The target is a SiaC family regulatory phosphoprotein domain-containing protein from Burkholderiaceae: MPTTLSFSDTALPALELAAQQATPSVKLDPTAGRVTLRGESYPENSPEFYRPIIDWVRHYLARQTSPLHIELELSYVNTGSIKCLMDLFDECEAAHQRGQAVSVAWRHHADNPRVREAAEEFRDELSLPFEISADAD

The starting binder is an antibody Fv: VH: DVKLVESGGGLVKPGGSLKLSCAASGFTFSSYDMSWVRQTPEKRLEWVAIIYYRNGSTYYSDSVKGRFTISRDNAKNTLYLQMSSLKSEDTAMYYCTRELIIDLVTTGIDYWGQGTSVTVSS VL: DIQMTQSPASLSASVGETVTITCRASGNVKFALAWYQQKQGKSPQLLVYNANNLADGVPSRFSGSGSGTQYSLKINSLQPEDFGSYYCQHIVTYPLTFGGGTKLEIK

Here is the predicted structure of the unmutated complex.
Amino acid sequence: MPTTLSFSDTALPALELAAQQATPSVKLDPTAGRVTLRGESYPENSPEFYRPIIDWVRHYLARQTSPLHIELELSYVNTGSIKCLMDLFDECEAAHQRGQAVSVAWRHHADNPRVREAAEEFRDELSLPFEISADAD
Amino acid sequence: DVKLVESGGGLVKPGGSLKLSCAASGFTFSSYDMSWVRQTPEKRLEWVAIIYYRNGSTYYSDSVKGRFTISRDNAKNTLYLQMSSLKSEDTAMYYCTRELIIDLVTTGIDYWGQGTSVTVSS
Amino acid sequence: DIQMTQSPASLSASVGETVTITCRASGNVKFALAWYQQKQGKSPQLLVYNANNLADGVPSRFSGSGSGTQYSLKINSLQPEDFGSYYCQHIVTYPLTFGGGTKLEIK
Repeated sequence: MPTTLSFSDTALPALELAAQQATPSVKLDPTAGRVTLRGESYPENSPEFYRPIIDWVRHYLARQTSPLHIELELSYVNTGSIKCLMDLFDECEAAHQRGQAVSVAWRHHADNPRVREAAEEFRDELSLPFEISADAD
Repeated sequence: DVKLVESGGGLVKPGGSLKLSCAASGFTFSSYDMSWVRQTPEKRLEWVAIIYYRNGSTYYSDSVKGRFTISRDNAKNTLYLQMSSLKSEDTAMYYCTRELIIDLVTTGIDYWGQGTSVTVSS
Repeated sequence: DIQMTQSPASLSASVGETVTITCRASGNVKFALAWYQQKQGKSPQLLVYNANNLADGVPSRFSGSGSGTQYSLKINSLQPEDFGSYYCQHIVTYPLTFGGGTKLEIK
């Protein structure tokens, strides 16, 4: 686990985590201003998995004026992951309300209506640009 | 207290139609996903259909797709199941069910009605 | 579609005994599993959701466990009101299929 995520406001590190059975792959790119989560998310301890991602985003938004784009290709999410995504999007929404350029894109498989339903509920609750699309494959 | 009361069951010939109703009370009906689940004479439980509260999307089991229509009337706190082209294998006790929602995700059924009996027999 | 295989189909036990009912899925159900109790002549009632969370009002002698494709419901120190039928259900993707049921009878 990298130790480069610090509470000092110095340069944010890039981070990549490989997907596992219960957790998505994670890519945090400070240069591009992009967060990418891909796969399925049903960890037994969702707050522990998502905390470094949320802290990274919070740090990015506090110190950068460049745009931030959140890209989700999540094909299954459990209730704990949804709660953590709510926290993440709340940080993004607050930044959007302050005038920062923050956007979300959620891509899902067309045959998974439970994921689409959750994504639609997020979009309805937020004012930031939030795009939902279905991949055929 | 949550209450779900089904009606409209009965005896019907193969190929016939029935419309089931479920009167809901004790909760904000318009804020819950609702489903139908049936129990066969062999006591197997079969999920039939769900209707989402937010967007009204519907999903059906393969065995009823194209023959059954789930709908709701939020002004009347009522869930419906329109059944057409009934077959003997549709014979069952039909339960109106409320979906347990935790953090925007359905996780099971927290309330079941008492059921209404449908018998499809010539 | 994910199929749920429940075992045993029937089980005889005495008051005070501990029993375990097993549910096996044909694919990973990712802890999205519920257990229901149905007493004779009544509708089912929720016992467990998300594999191991007890529904409100369910006695602590019930417990759920498992992961992946294999899940269990354990009933410690059986009481007379525990006899009836038990069903599992996965809620990971449509269709939301149930196990075939386990009838728990007094010995």

The site spans two helical stretches of the target, T79 to M86 and the largely acidic P113 to E125, plus loops carrying E40, Y42, E44 and Y76 to N78. Heavy-chain CDR-H2 faces the acidic stretch, CDR-H3 reaches both, and light-chain CDR-L1 covers the loops. Numbering is sequential along each chain. All structures and outcomes here come from computation, not measurement.

## Trial 1: heavy-chain D103L

As modelled, D103L leaves the binder holding the target about as tightly as the parent, the best design so far. Aspartate and leucine both rest against target T79, so this CDR-H3 position seems not to need its charge. The edit is dropped.

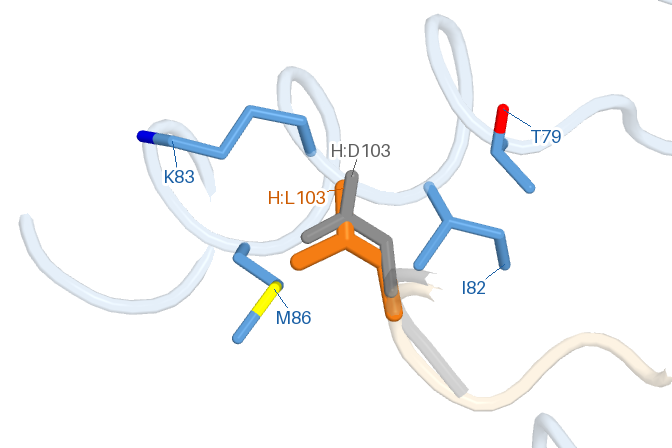
Heavy-chain D103L near target T79, I82, K83 and M86, with the old side chain gray, the new one orange and the target blue. In every panel, a dashed line is a polar contact in that particular model; some don't hold up in repeat predictions, and the text doesn't count them.

## Trial 2: heavy-chain Y53N/V105H

The Y53N/V105H form is predicted to perform on a par with the parent. Position 53 only grazes target E121 either way. H105 keeps valine's contact with target T79, loses I82 and hydrogen-bonds to R114, perhaps an even trade. Heavy-chain R54 and S57 also gain polar contacts, without net benefit. Neither edit is kept.

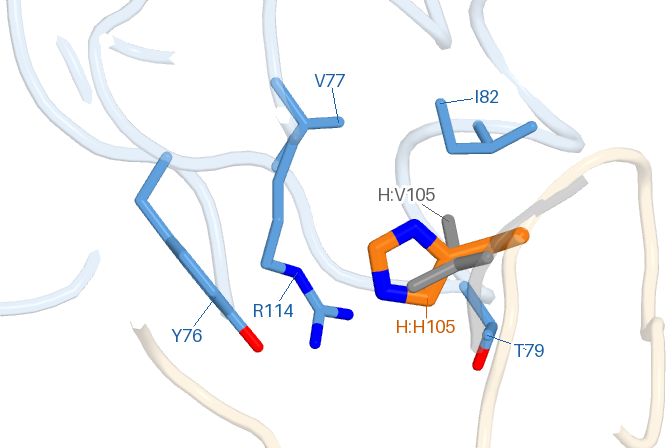
Heavy-chain V105H near target T79, I82 and R114.

## Trial 3: heavy-chain L104K, light-chain A32V

The L104K/A32V variant is predicted to bind less avidly than the parent. L104 lay against target I82, M86 and E121, while A32 just brushed Y76. The variant has no reliable pose to inspect. Lysine may replace leucine's packing poorly, or valine may crowd CDR-L1. Both are discarded.

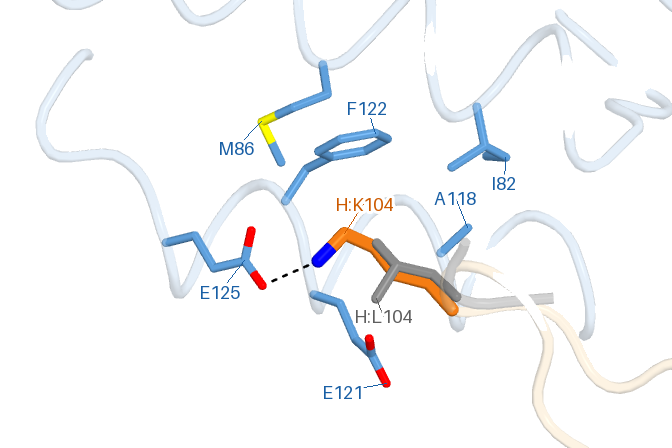
Heavy-chain L104K near target I82, M86 and E121.

## Trial 4: heavy-chain R54D/I102T

Relative to the parent, R54D/I102T greatly weakens the predicted association. R54 formed a salt bridge with target E121, and I102 leaned on T79. No trustworthy pose emerges. Aspartate facing an acidic helix is a plausible cause, though the smaller, more polar threonine may contribute. The parent stands.

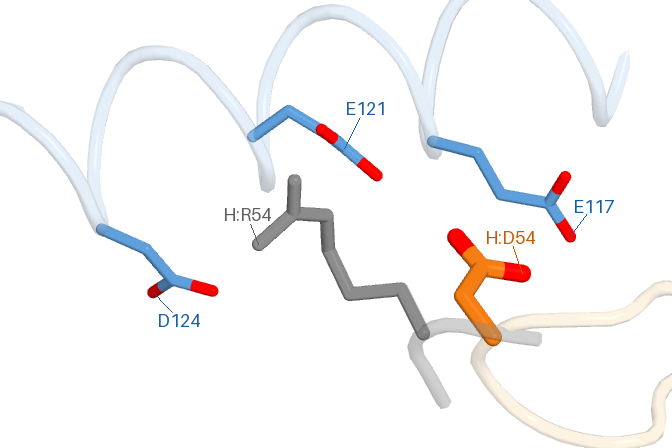
Heavy-chain R54D near target E117, E121 and D124.

## Trial 5: heavy-chain L104R

The L104R variant is expected to show stronger binding than the parent. Arginine keeps leucine's contacts with target I82, M86 and E121, adds F122, and forms salt bridges with E121 and E125. Heavy-chain Y59 also gains a hydrogen bond to target R116.

This spot has a nonpolar surface beside acidic residues, and arginine appears to serve both, packing with its stem and pairing with its charged tip. Positive charge alone therefore cannot explain trial 3, where lysine's different shape or A32V may have mattered. L104R is carried forward.

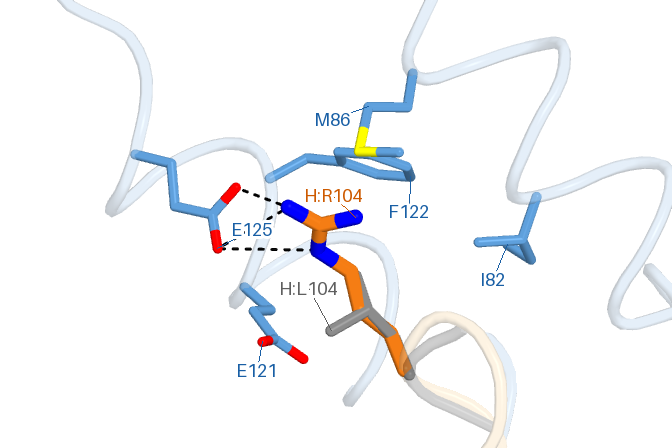
Heavy-chain L104R among target I82, M86, E121, F122 and E125.

## Trial 6: heavy-chain D33H, light-chain T93E

In the model, D33H/T93E looks like a wash. In CDR-H1, D33 had no stable contact, whereas histidine touches target E117, but heavy-chain N55 loses its hydrogen bond to that glutamate. In CDR-L3, T93 skimmed target R114, and E93 finds no lasting partner despite its opposite charge. Neither edit stays.

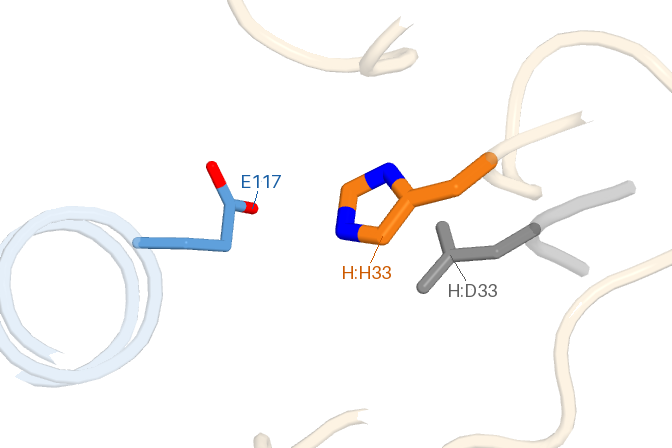
Heavy-chain D33H beside target E117.

## Trial 7: heavy-chain R104P

R104P is predicted to leave the binder holding the target far less tightly. Proline cannot reproduce arginine's reach across target I82, M86 and F122 or its salt bridges to E121 and E125, and it may distort CDR-H3. No reliable pose remains, but this lone edit shows that the position matters. R104 stays.

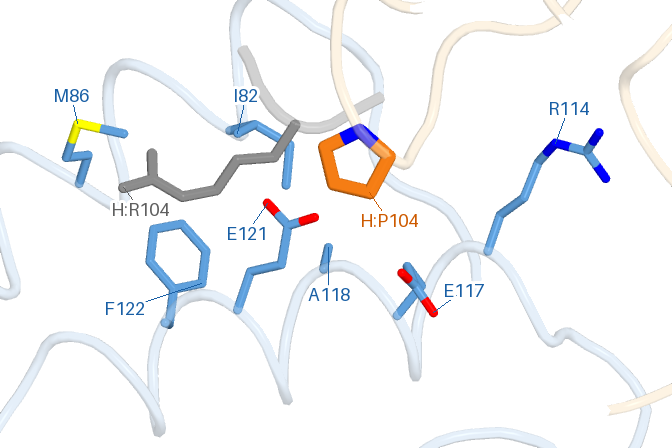
Heavy-chain R104P near target I82, M86, E121 and F122.

## Trial 8: heavy-chain D33H/D103L

The D33H/D103L form is computed to perform about as well as the parent. H33 touches and hydrogen-bonds to target E117, and L103 lies on T79 and I82, where aspartate touched K83. Heavy-chain Y53 gains a hydrogen bond to target E121, while N55 loses its bond to E117. These exchanges may cancel, and the parent is unchanged.

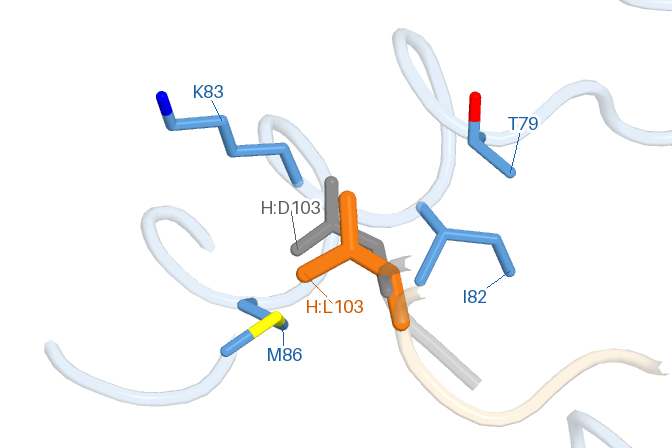
Heavy-chain D103L near target T79, I82 and K83.

## Trial 9: heavy-chain S57N, light-chain K30E

The S57N/K30E variant is expected to bind much less avidly than the parent. S57 hydrogen-bonded to target E117. K30 lay across target Y42 and Y76 and formed a salt bridge with E40, so glutamate there would turn attraction into repulsion. That is a reasonable suspect, but the pose is too uncertain to inspect and S57N could share the blame. Both are dropped.

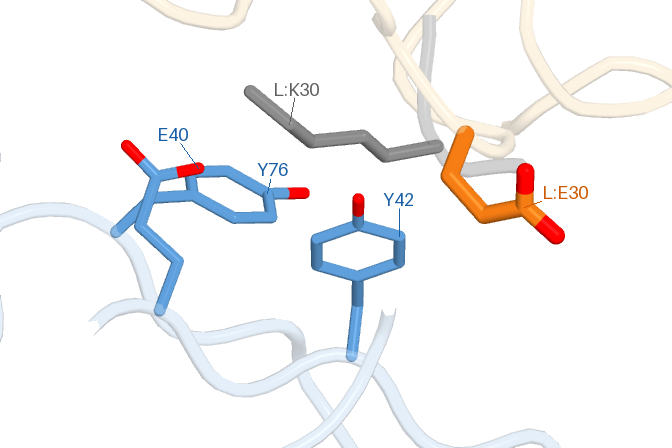
Light-chain K30E near target E40, Y42 and Y76.

## Trial 10: heavy-chain D103L/V105L

Relative to the parent, D103L/V105L strengthens the predicted association. L103 again trades target K83 for T79 and I82. L105 keeps valine's hold on T79 and I82 and extends to V77, N78 and R114. Heavy-chain Y52 and R104 add packing, although three hydrogen bonds elsewhere disappear and heavy-chain D33 now sits near the like-charged target E117.

Since D103L brought no gain in trials 1 and 8, the longer side chain at 105 may be filling spare room, alone or together with L103. Both edits are carried forward.

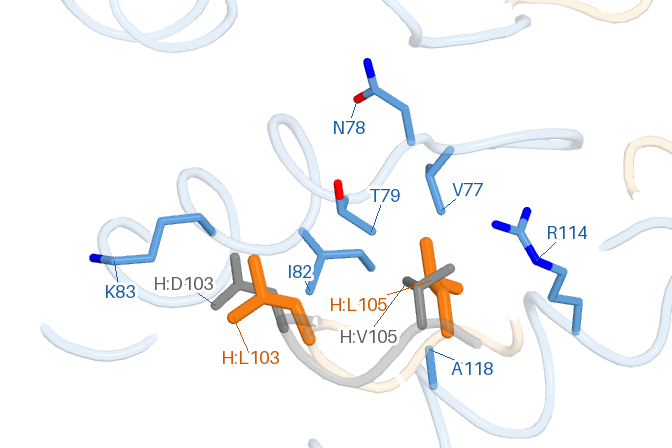
Heavy-chain V105L and D103L near target V77, N78, T79, I82 and R114.

## Trial 11: heavy-chain Y59K, light-chain I91N

The Y59K/I91N variant is expected to bind on a par with the parent. K59 retains tyrosine's contact with target P113 and adds a salt bridge to D111, while position 91 remains marginal to R114. Heavy-chain Y52 and R54 gain contacts too. The contacts do not explain why nothing improves, and neither edit is kept.

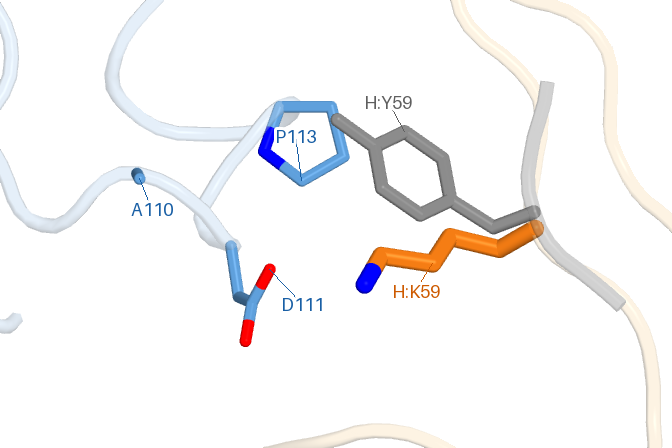
Heavy-chain Y59K near target D111 and P113.

## Trial 12: heavy-chain L105V, light-chain K30R

In the model, L105V/K30R looks like a major downgrade. Valine retreats to target T79 and I82, giving up V77, N78 and R114. R30 preserves lysine's salt bridge to E40 and its packing on Y42 and Y76. Light-chain N50 loses a hydrogen bond to target T79, while I91 regains one to R114.

The lost packing fits trial 10, but earlier parents tolerated V105, so the bulkier R30 may also carry a cost. Both edits are discarded.

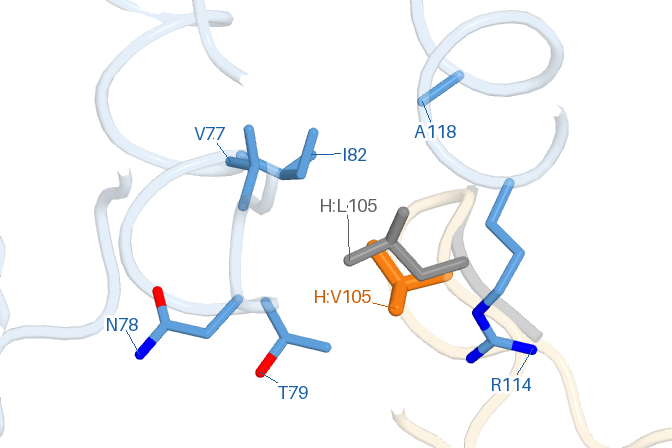
Heavy-chain L105V near target V77, N78, T79, I82 and R114.

## Trial 13: heavy-chain D33H/T107V

As modelled, D33H/T107V leaves the binder holding the target more tightly. Histidine replaces the like-charge encounter with target E117 by a packing contact. T107 grazed target T79 and R114, and valine grazes only T79. Heavy-chain R54 gains salt bridges to target E117 and E121, and L103 reaches K83.

D33H brought no gain in trials 6 and 8, but that parent lacked the close approach of the two acids. Relieving it may help here, though an indirect effect of V107 is also possible. Both edits are carried forward.

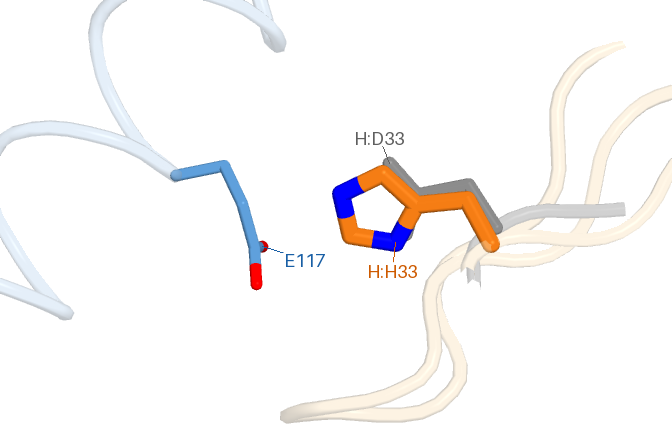
Heavy-chain D33H beside target E117.

## Trial 14: heavy-chain I102V/T106P

The I102V/T106P form is predicted to match the parent. Valine still meets target T79. Proline replaces threonine's side-chain hydrogen bond to target R114 with packing and preserves the backbone bond, which may be why this proline is tolerated. Neither edit is adopted.

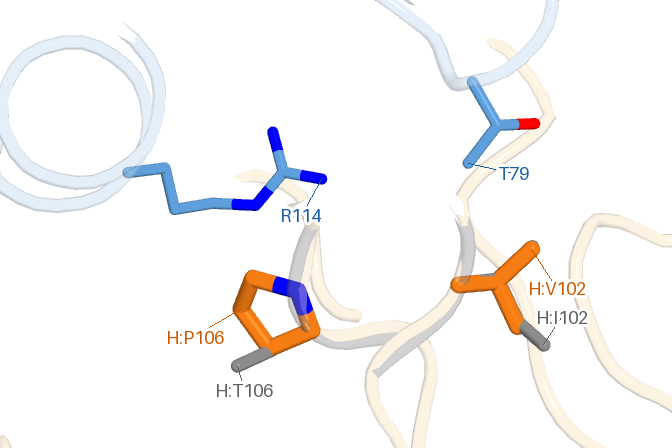
Heavy-chain T106P and I102V near target R114 and T79.

## Trial 15: heavy-chain N55G

The N55G variant is predicted to bind less avidly than the parent. Glycine loses asparagine's hydrogen bond to target E120. Neighboring R54 also lets go of target E121, and R104 loses I82, suggesting that N55 helps steady CDR-H2 against the helix. N55 stays.

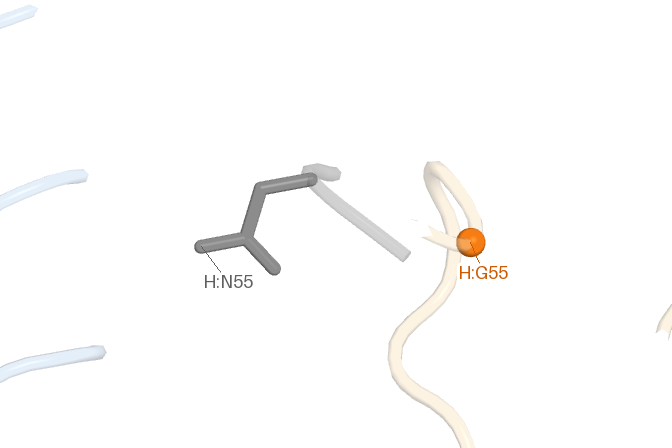
Heavy-chain N55G, with the old binder overlaid on the new pose and no target residue close enough to draw.

## The final design

The best design comes from trial 13 and carries heavy-chain D33H/D103L/L104R/V105L/T107V with the original light chain. Its interface is confidently modelled, and it is predicted to bind far better than the starting antibody.

Its sequence is: VH: DVKLVESGGGLVKPGGSLKLSCAASGFTFSSYHMSWVRQTPEKRLEWVAIIYYRNGSTYYSDSVKGRFTISRDNAKNTLYLQMSSLKSEDTAMYYCTRELIILRLTVGIDYWGQGTSVTVSS VL: DIQMTQSPASLSASVGETVTITCRASGNVKFALAWYQQKQGKSPQLLVYNANNLADGVPSRFSGSGSGTQYSLKINSLQPEDFGSYYCQHIVTYPLTFGGGTKLEIK

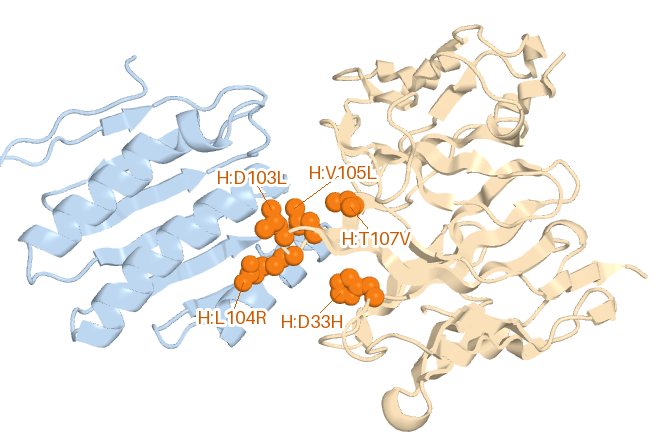
The final complex, with the target pale blue, the binder pale orange and side chains that differ from the start as orange spheres.

## What the target wants

The predictions favor a CDR-H3 that combines nonpolar packing with well-placed positive charge. The clearest case is heavy-chain R104, which covers target I82, M86 and F122 and pairs with E121 and E125. Leucines at heavy-chain 103 and 105 are favored together around target T79 and I82, while the backbone at 106 bonds to R114.

Along the acidic helix, the predictions favor basic or neutral polar side chains: heavy-chain R54 for target E117, E121 and D124, N55 for E120, and H33 beside E117. Heavy-chain Y52 and Y59 and light-chain Y94 pack on target P113, though lysine is tolerated at 59. At the target's loops, light-chain K30 pairs with E40 and joins F31 and V92 in covering Y42 and Y76.

The predictions argue against proline at heavy-chain 104 and glycine at 55. Less firmly, because these came in paired edits, they disfavor acids at heavy-chain 54 or light-chain 30, and shortening heavy-chain L105 to valine. An extra salt bridge or hydrogen bond does not by itself ensure better predicted binding.